Designing a minibinder against an SCP2 domain-containing protein from Chloropicon

The binder covers a largely greasy, mostly helical surface of its target, an SCP2 domain-containing protein from Chloropicon. Methionine, phenylalanine and isoleucine side chains make up much of the patch, with glutamines and a lysine alongside. The binder is a three-helix miniprotein of 64 residues. All structures and binding effects described here are predicted by computer, and none has been measured.

Target sequence: MAASTELLKGLEKALESQGEKLVKMFKGVALFKIDGKTFLLDLKNGKGKIHFDRTDDPKPDVTLTMSDDVFVKLASGKLQPQMAFIQGKLKISGNIALSMKLTPVLKAAQPKASL

Starting binder sequence: MEEEDPNLREIAREIKERVRNASPPERRIRLRRVRRFIRSLERSGDRDRAVRLFVRLLRRILAE

The predicted pose of the binder on its target:
């Protein structure tokens, strides 16, 4: 719970500072389902946006279901999305190929993304 | 001369190890997921060199 909250704050800051880059890199809308919480990450247009109260506006290109622990590991780079999917720790519906682009997006949310 | 992406090659090696070290029933599940991942990448069409490299690496896992 608390660790994912810090990551969400980091994502908001990353959109402010490098949102256009993230949009260019990801080019999609992702719905995240993390231990019963959801947020919609719109990285398809502009500088991107995070929606906490919606699941389908804009419609997601991919839906990603995982535990809070898995989300933290993906964002830190300790677990790659491809591996998480193969192990069954990350459930993906929709455009599975977009999962290959998650790591740089989530790493930008890390408090130490200045590296 | 292939361009290497050290990150993608490392990820593929780790997947290979997790498939090899899994119990037989879990290995079958993981191989099914590898095939599903490949199909999704191929169905998306040409993207970039990193996607094509990763498809090649995953297919090698299936061929062993």
């Amino acid at each position: 719970m608390a660790a994912s909250t810090e990551l969400l704050k980091g994502l908001e800051k990353a959109l402010e500072s490098q949102g256009e880059k993230l949009v260019k890199m990801f080019k999609g809308v992702a719905l995240f389902k993390i231990d019963g919480k959801t947020f919609l990450l719109d990285l398809k247009n502009g500088k991107g946006k995070i929606h906490f109260d919606r699941t389908d506006d804009p419609k997601p290109d991919v839906t990603l279901t995982m535990s809070d622990d898995v989300f933290v590991k993906l964002a830190s780079g300790k677990l790659q999305p491809q591996m998480a999917f193969i192990q069954g720790k990350l459930k993906i519906s929709g455009n599975i190929a977009l999962s290959m682009k998650l790591t740089p997006v989530l790493k930008a949310a890390q408090p130490k993304a200045s590296l | 001369m292939e361009e290497e992406d050290p990150n993608l090659r490392e990820i593929a090696r780790e997947i290979k190890e997790r498939v090899r070290n899994a119990s037989p029933p879990e290995r079958r599940i993981r191989l099914r997921r590898v095939r599903r991942f490949i199909r999704s990448l191929e169905r998306s069409g040409d993207r970039d060199r990193a996607v094509r490299l990763f498809v090649r690496l995953l297919r090698r896992i299936l061929a062993e």

At the start, the binder's second helix lies across the target's Phe85, Ile86, Ile96, Ala97 and Met100. Its first helix meets the target's Gln80, Gln82, Met83 and Ile86, and its third reaches Gln82 and Met100. Throughout, residues numbered 80 or higher belong to the target, and all changes are in the binder. Each variant is built on the running best and compared with it.

1. What does Arg33Glu + Arg36Lys do in the second helix? The variant ranks far lower and has no reliably predicted position on the target. In the starting design, Arg33 lies against the target's Phe85 and Ile86 and hydrogen-bonds to the Ile86 backbone, while Arg36 bonds to the Ile92 backbone and rests on Ile96. Glutamate cannot donate a hydrogen bond to a backbone carbonyl, a plausible cause, though the two changes cannot be separated.

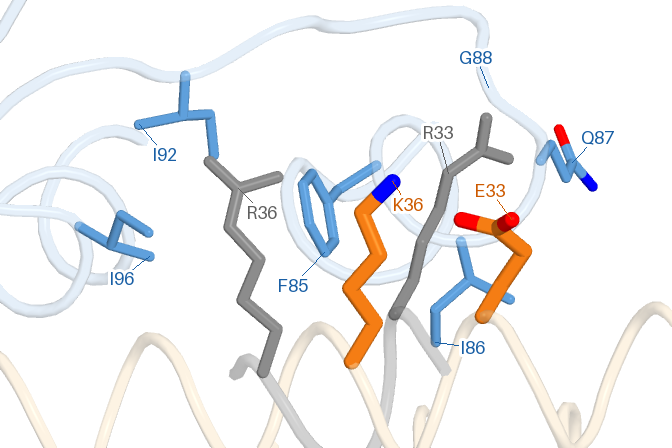
Arg33Glu + Arg36Lys is shown near the target's Phe85, Ile86, Ile92 and Ile96, with old side chains gray, new ones orange and target residues blue. The close-ups each come from a single predicted structure, whose polar contacts are dashed; a bond that most other predictions lack is treated as absent in the text.

2. How does Ile15Trp + Arg30Phe + Val34Ile + Ala50Tyr, spread over all three helices, compare? It scores far below the running best, with no dependable placement. Ile15 ordinarily fits against the target's Gln82, Met83 and Ile86, and Arg30 and Val34 also touch Ile86, whereas Ala50 has no lasting contact. Extra bulk around Ile86 may crowd the interface, but no single change can be blamed.

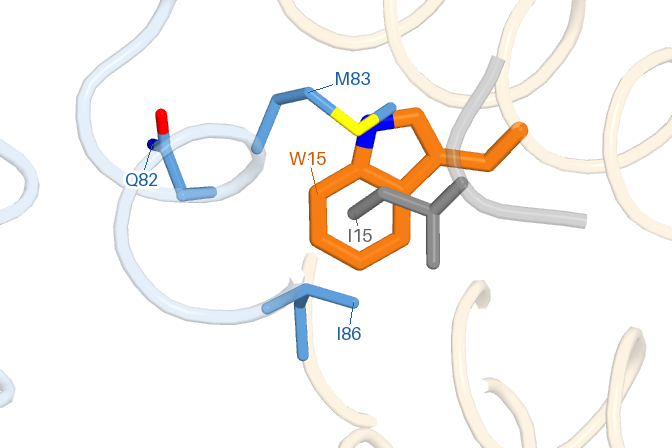
Ile15Trp is shown with the target's Gln82, Met83 and Ile86.

3. What comes of Glu14Val in the first helix? This change is predicted to be very damaging, and the binding arrangement becomes uncertain. Glu14 only grazes the target's Met83, so its contacts do not explain the loss. Valine suits helices less well than glutamate, which might matter for the binder's own fold.

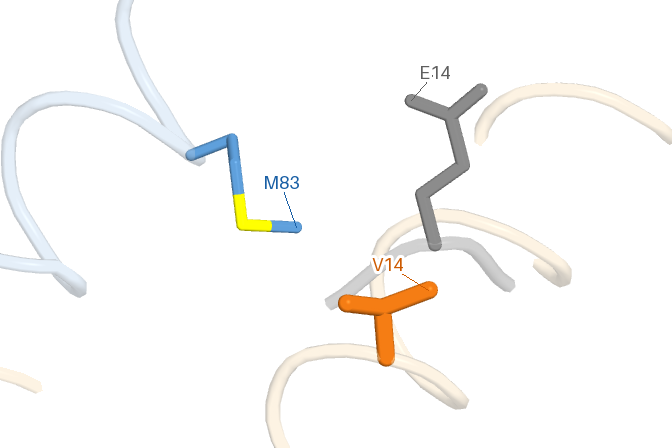
Glu14Val is shown beside the target's Met83.

4. Where does Phe54Ile, in the third helix, rank? It ranks far worse. Phe54 spans the target's Gln82 and Met100, while isoleucine keeps only Met100. The flat ring probably fills a space that the shorter, branched side chain cannot.

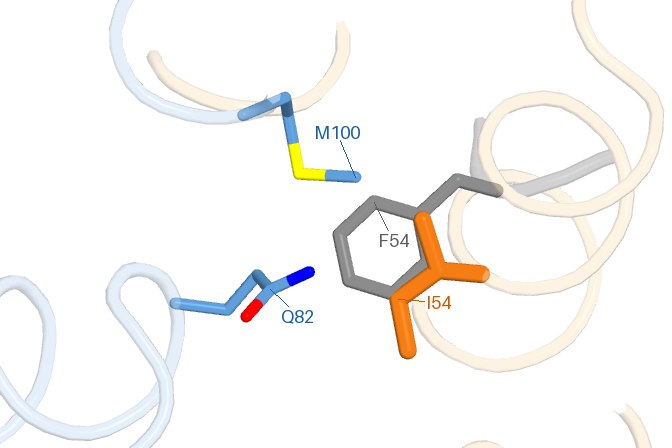
Phe54Ile is shown with the target's Gln82 and Met100.

5. What is the effect of Arg33Leu alone? It is predicted to be very harmful, leaving the binder without a trustworthy position. Leucine is greasy enough for the target's Phe85 and Ile86, but its side chain cannot hydrogen-bond to the Ile86 backbone. Arginine seems to suit this spot by combining a long nonpolar stem with a hydrogen-bonding tip.

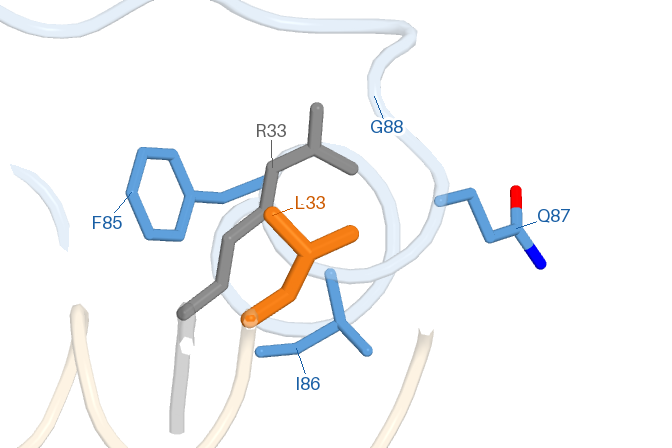
Arg33Leu is shown with the target's Phe85, Ile86, Gln87 and Gly88.

6. How does Arg33Phe + Val34Phe + Arg47Ser + Ala50Val fare? The variant scores far below the running best, and no convincing complex emerges. Neither Arg47, in a loop, nor Ala50 has a steady contact to lose. Suspicion falls on the two rings, which remove Arg33's hydrogen bond and add bulk where Val34 meets the target's Ile86, although neither is tested alone.

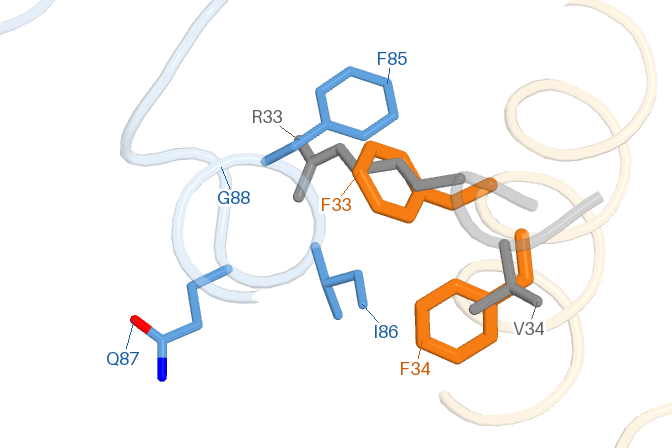
Arg33Phe + Val34Phe is shown near the target's Phe85, Ile86, Gln87 and Gly88.

7. What happens with Arg33Lys + Val34Met + Arg47Val + Phe54Tyr? This set ranks far lower, and its position on the target is unresolved. Lysine retains Arg33's charge but lacks the broad tip that can donate several hydrogen bonds. Methionine lengthens the side chain beside the target's Ile86, and tyrosine adds a hydroxyl to the ring that meets Gln82 and Met100. Any of these could contribute, while Arg47 has no steady contact to give up.

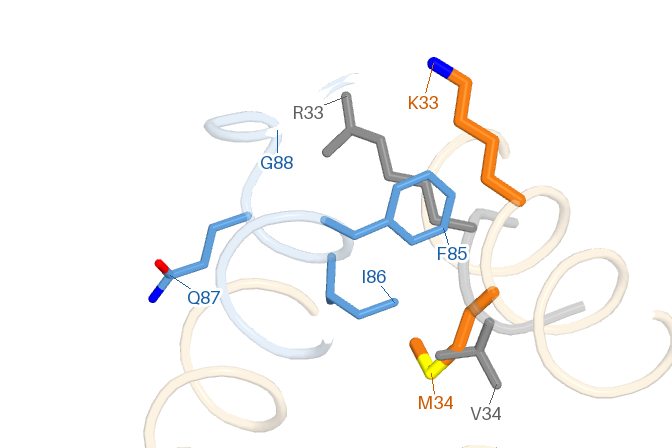
Arg33Lys + Val34Met is shown near the target's Phe85, Ile86, Gln87 and Gly88.

8. What does Arg36Phe do in the second helix? It is predicted to be advantageous and becomes the running best. Arginine's hydrogen bond to the target's Ile92 backbone and its contact with Ile96 give way to a ring resting against Phe85. Nearby, Arg33's hydrogen bond moves from the backbone of Ile86 to that of Phe85, Leu41 gains contact with Ile96, and Asp46 with Ala97. Pairing two aromatic rings, with the small shift around them, apparently outweighs the lost bond.

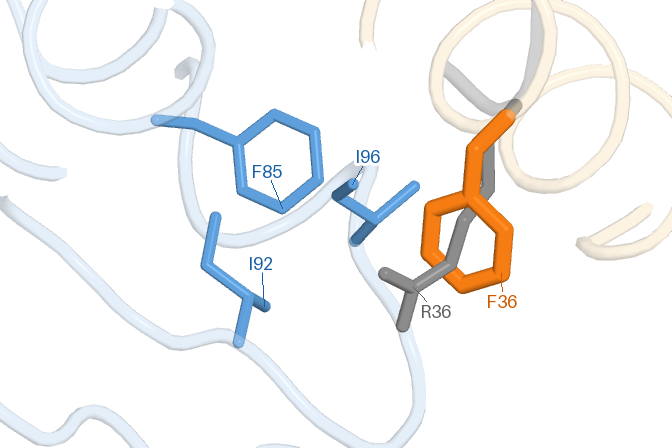
Arg36Phe is shown with the target's Phe85, Ile92 and Ile96.

9. How does Arg30Ile + Leu41Phe + Asp46Thr + Ala50Leu compare? It ranks far worse. Leu41 covers the target's Ile96, Ala97 and Met100, but phenylalanine merely brushes Ile96. Threonine at 46 keeps the Ala97 contact and forfeits aspartate's salt bridge to Lys101. Ile30 only skims Ile86, and position 50 stays marginal. Elsewhere, Val34 leaves Ile86 and Ile15 leaves Gln82, although Glu14 gains Met83 and Val51 gains Ala97. Poorer nonpolar fit and the missing charge pair are both plausible causes.

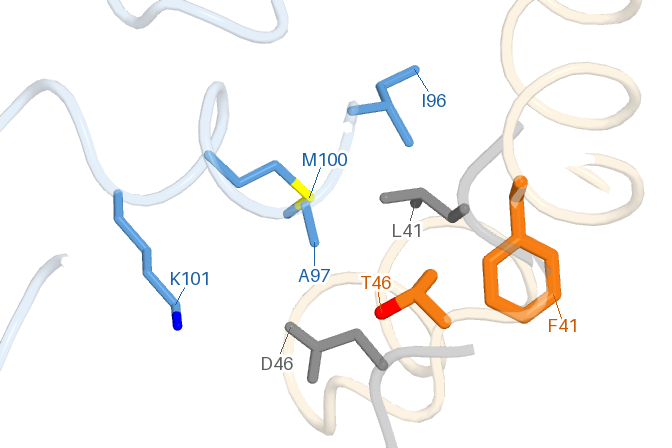
Leu41Phe + Asp46Thr is shown with the target's Ile96, Ala97, Met100 and Lys101.

10. What comes of Arg30His + Ser40Gly, both in the second helix? The pair ranks higher and is carried forward. Histidine keeps arginine's contact with the target's Ile86 and adds a hydrogen bond to its backbone. Arg33's bond returns from Phe85 to that same residue, and Arg18 gains contact with Gln87. Glycine has less contact with Ile96 than serine did, but may let the helix settle closer. The new hydrogen bond is an attractive explanation, yet the credit belongs to the pair.

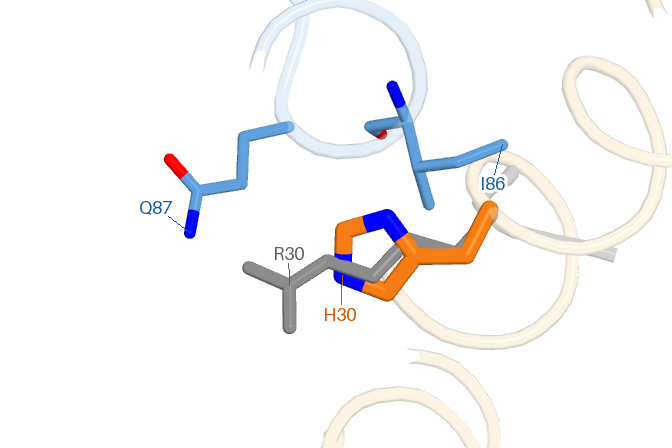
Arg30His is shown with the target's Ile86 and Gln87.

11. What is the effect of Ala50Asn in the third helix? It is predicted to be tolerated, ranking about level, and is not kept. Both side chains make only glancing contact with the target's Met100, so a small polar group probably has little to gain or disturb.

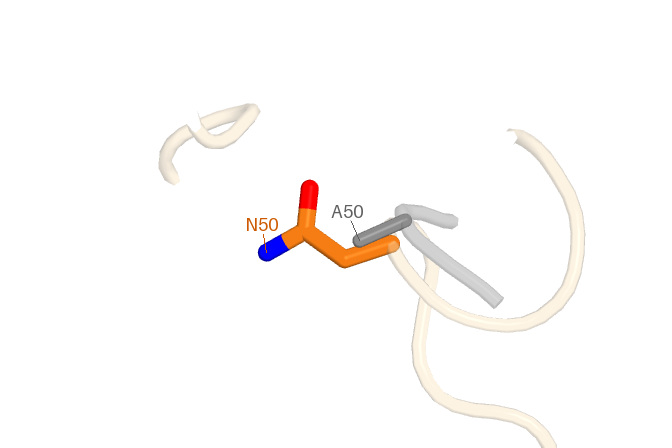
Ala50Asn is shown with no target residue near enough to draw.

12. How does Glu2Thr + Pro6Arg + Glu17Arg + Arg18Leu, in and just before the first helix, fare? It scores above the running best and takes its place. Positions 2, 6 and 17 have no lasting target contact before or after. Leu18 exchanges arginine's contact with the target's Gln87 for light touches on Met83, Ile86 and Gln87, and Ile15 loses Gln82. These contacts do not account for the gain. Removing a helical proline or rearranging surface charges might help, but no change is isolated.

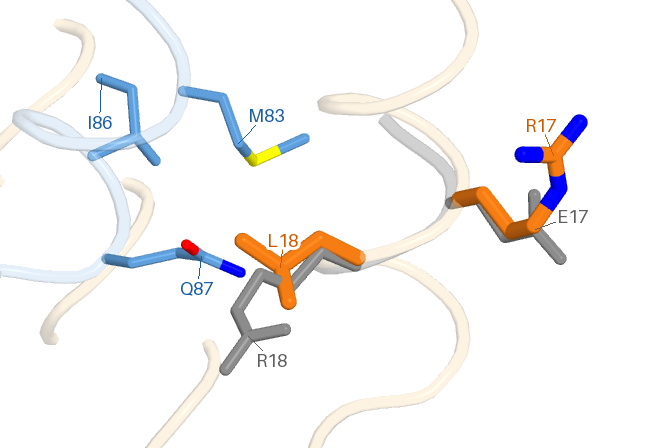
Arg18Leu + Glu17Arg is shown near the target's Met83, Ile86 and Gln87.

13. Where does Glu14Asp + Phe36Lys + Gly40Ala + Val51Arg rank? It ranks lower. Arg51 brings a positive charge close to the target's Lys101, Asp46 loses both its salt bridge to that lysine and its contact with Ala97, and Leu41 loses Ile96. Lys36 still touches Phe85 and Ile96, as Phe36 does in the running best, but has no ring to offer. Ala40 and Leu18 make firmer contact with Ile96 and Gln87 respectively, and position 14 stays marginal. Repulsion near Lys101 and the lost ring are likely contributors.

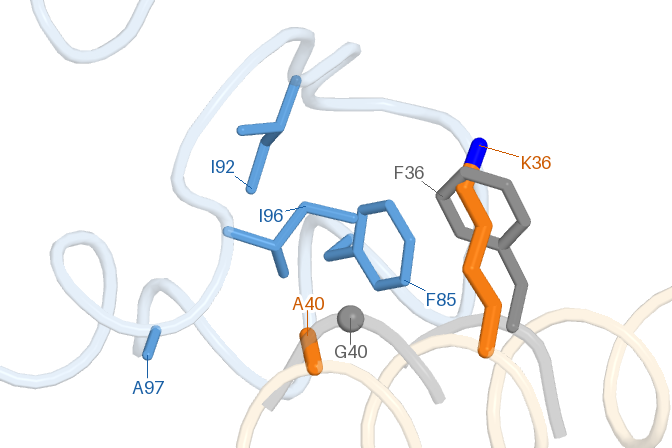
Phe36Lys + Gly40Ala is shown with the target's Phe85, Ile92, Ile96 and Ala97.

14. What happens with Arg33Tyr + Phe36Val + Phe37Pro + Val51Phe? The combination is predicted to be severely damaging, with no credible placement on the target. It removes Arg33, the ring at 36 and Phe37, which contacts the target's Gln82, Phe85, Ile96 and Met100. Proline may also distort the second helix, and Phe51 adds bulk where valine only grazes Ala97 and Met100. The individual costs cannot be told apart.

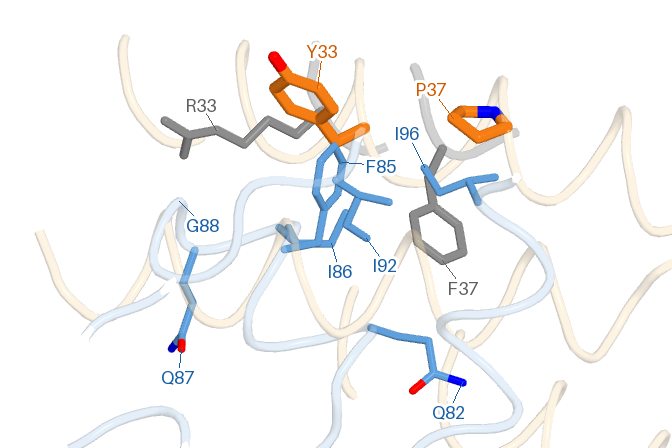
Arg33Tyr + Phe37Pro is shown laid onto the earlier design's pose, near the target's Gln82, Phe85, Ile86 and Ile96.

15. What does Asn7Lys + Pro25Arg do in the first and second helices? The pair is predicted to be harmless but brings no clear gain, and is left behind. Lys7 just reaches the target's Gln80, where asparagine had no steady contact, and position 25 has none either way. Both seem too peripheral to matter much.

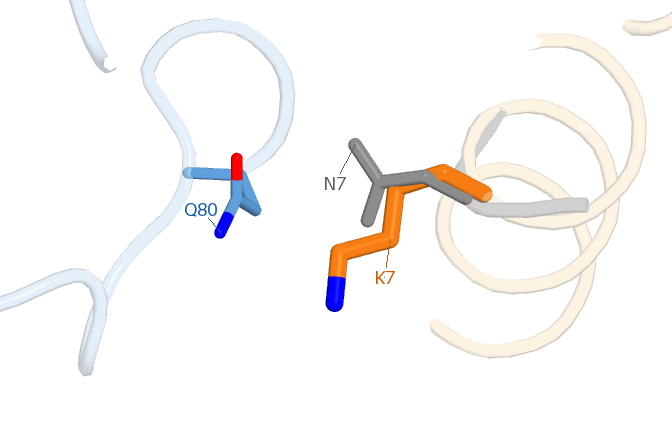
Asn7Lys is shown beside the target's Gln80.

16. How does Ala50Asn compare on the present running best? It again ranks about the same and is not adopted. Asparagine, like alanine, only brushes the target's Met100, so the intervening changes appear to give this position no new role.

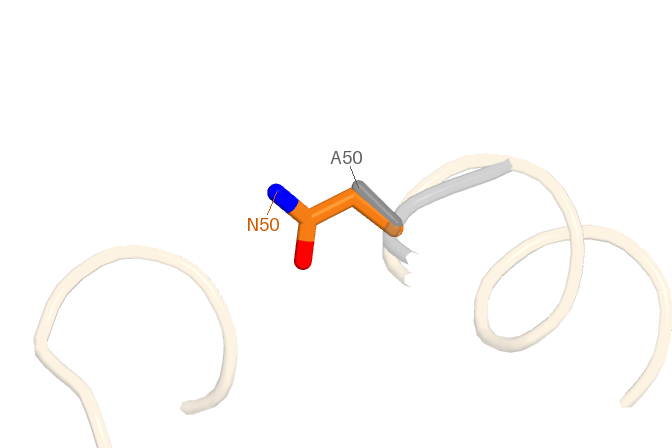
Ala50Asn is shown without target residues, as none lies close enough.

17. What comes of Glu64Asp at the binder's tail? It scores level with the running best, which stays in place. The charge is preserved, and neither side chain has a lasting contact with the target.

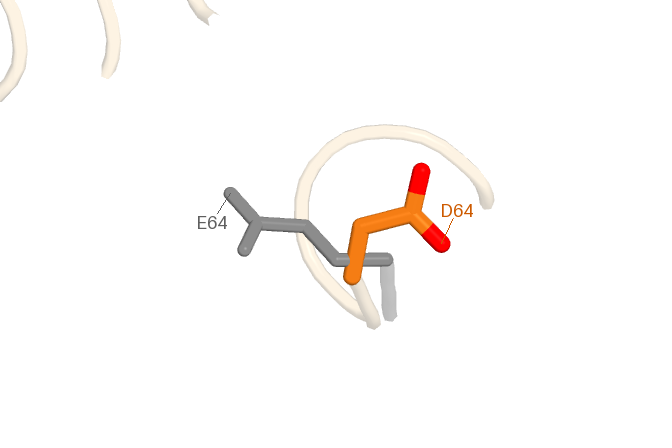
Glu64Asp is shown with no target residue close enough to include.

18. How does Ile11Pro + Gly40Leu + Leu41Phe + Ala50Leu fare? It ranks far worse. Pro11 retains isoleucine's contacts with the target's Gln80 and Gln82 but may strain the first helix. Leu40 presses against Ile96, Phe41 again reduces leucine's broad contact to a graze, and Leu50 loses touch with Met100. Asp48 and Val51 gain Ala97, but His30 loses its hydrogen bond, Arg33 leaves Phe85 and Phe36 leaves Ile96. The added bulk may lever the second helix out of position, though no change is tested alone.

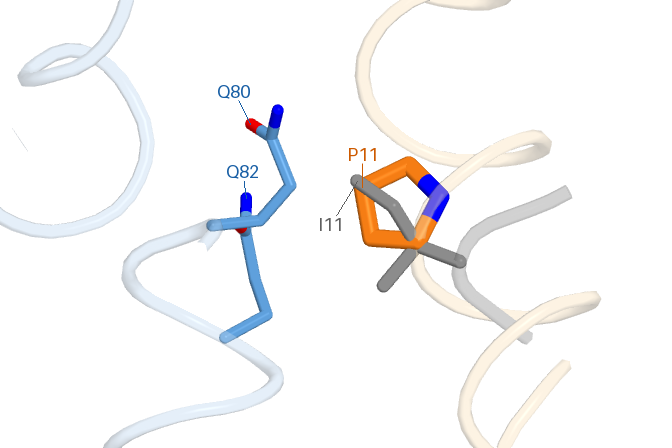
Ile11Pro is shown with the target's Gln80 and Gln82.

The best design overall is variant 12, which carries Glu2Thr + Pro6Arg + Glu17Arg + Arg18Leu + Arg30His + Arg36Phe + Ser40Gly. It ranks far better than the starting design, and its interface is predicted with confidence.

Final binder sequence: MTEEDRNLREIAREIKRLVRNASPPERRIHLRRVRFFIRGLERSGDRDRAVRLFVRLLRRILAE

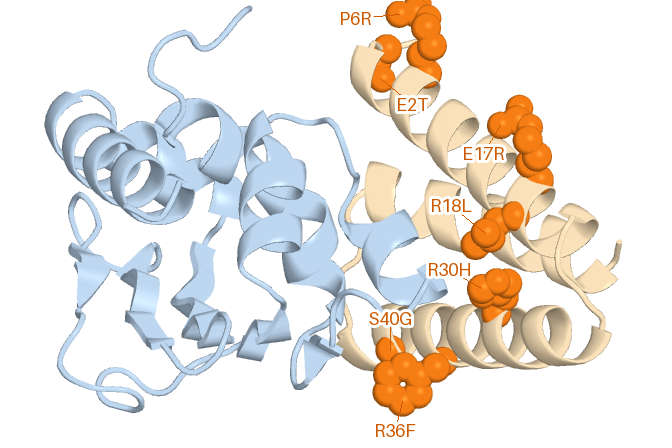
The whole final complex is shown with the target pale blue, the binder pale orange and the side chains that differ from the start as orange spheres.

For this target, the predictions favor a close-fitting nonpolar center with polar anchors on either side. The center consists of the binder's Phe36, Phe37, Leu41 and Phe54, which together cover the target's Gln82, Phe85, Ile96, Ala97 and Met100. Single changes support the rings at 36 and 54, while the case for Phe37 and Leu41 rests on contacts and combined changes. Aliphatic side chains complete the cover, with Leu8 on Met100, Ile11 on Gln80 and Gln82, Ile15 on Met83 and Ile86, and Val34 on Ile86.

On one side, the predictions favor hydrogen-bonding side chains at the target's Ile86 backbone, supplied by His30 and Arg33. Every variant that replaces Arg33 ranks far lower, including the one that changes nothing else. On the other side, they favor an acidic residue at 46 opposite Lys101. They also favor keeping Glu14, for reasons its contacts do not reveal.

Judging from combined changes, the predictions disfavor extra bulk at 15, 34, 40 and 41, a positive charge at 51, and proline within the contacting stretches of helix. Modest changes at the peripheral positions 7, 25, 50 and 64 are predicted to make little difference.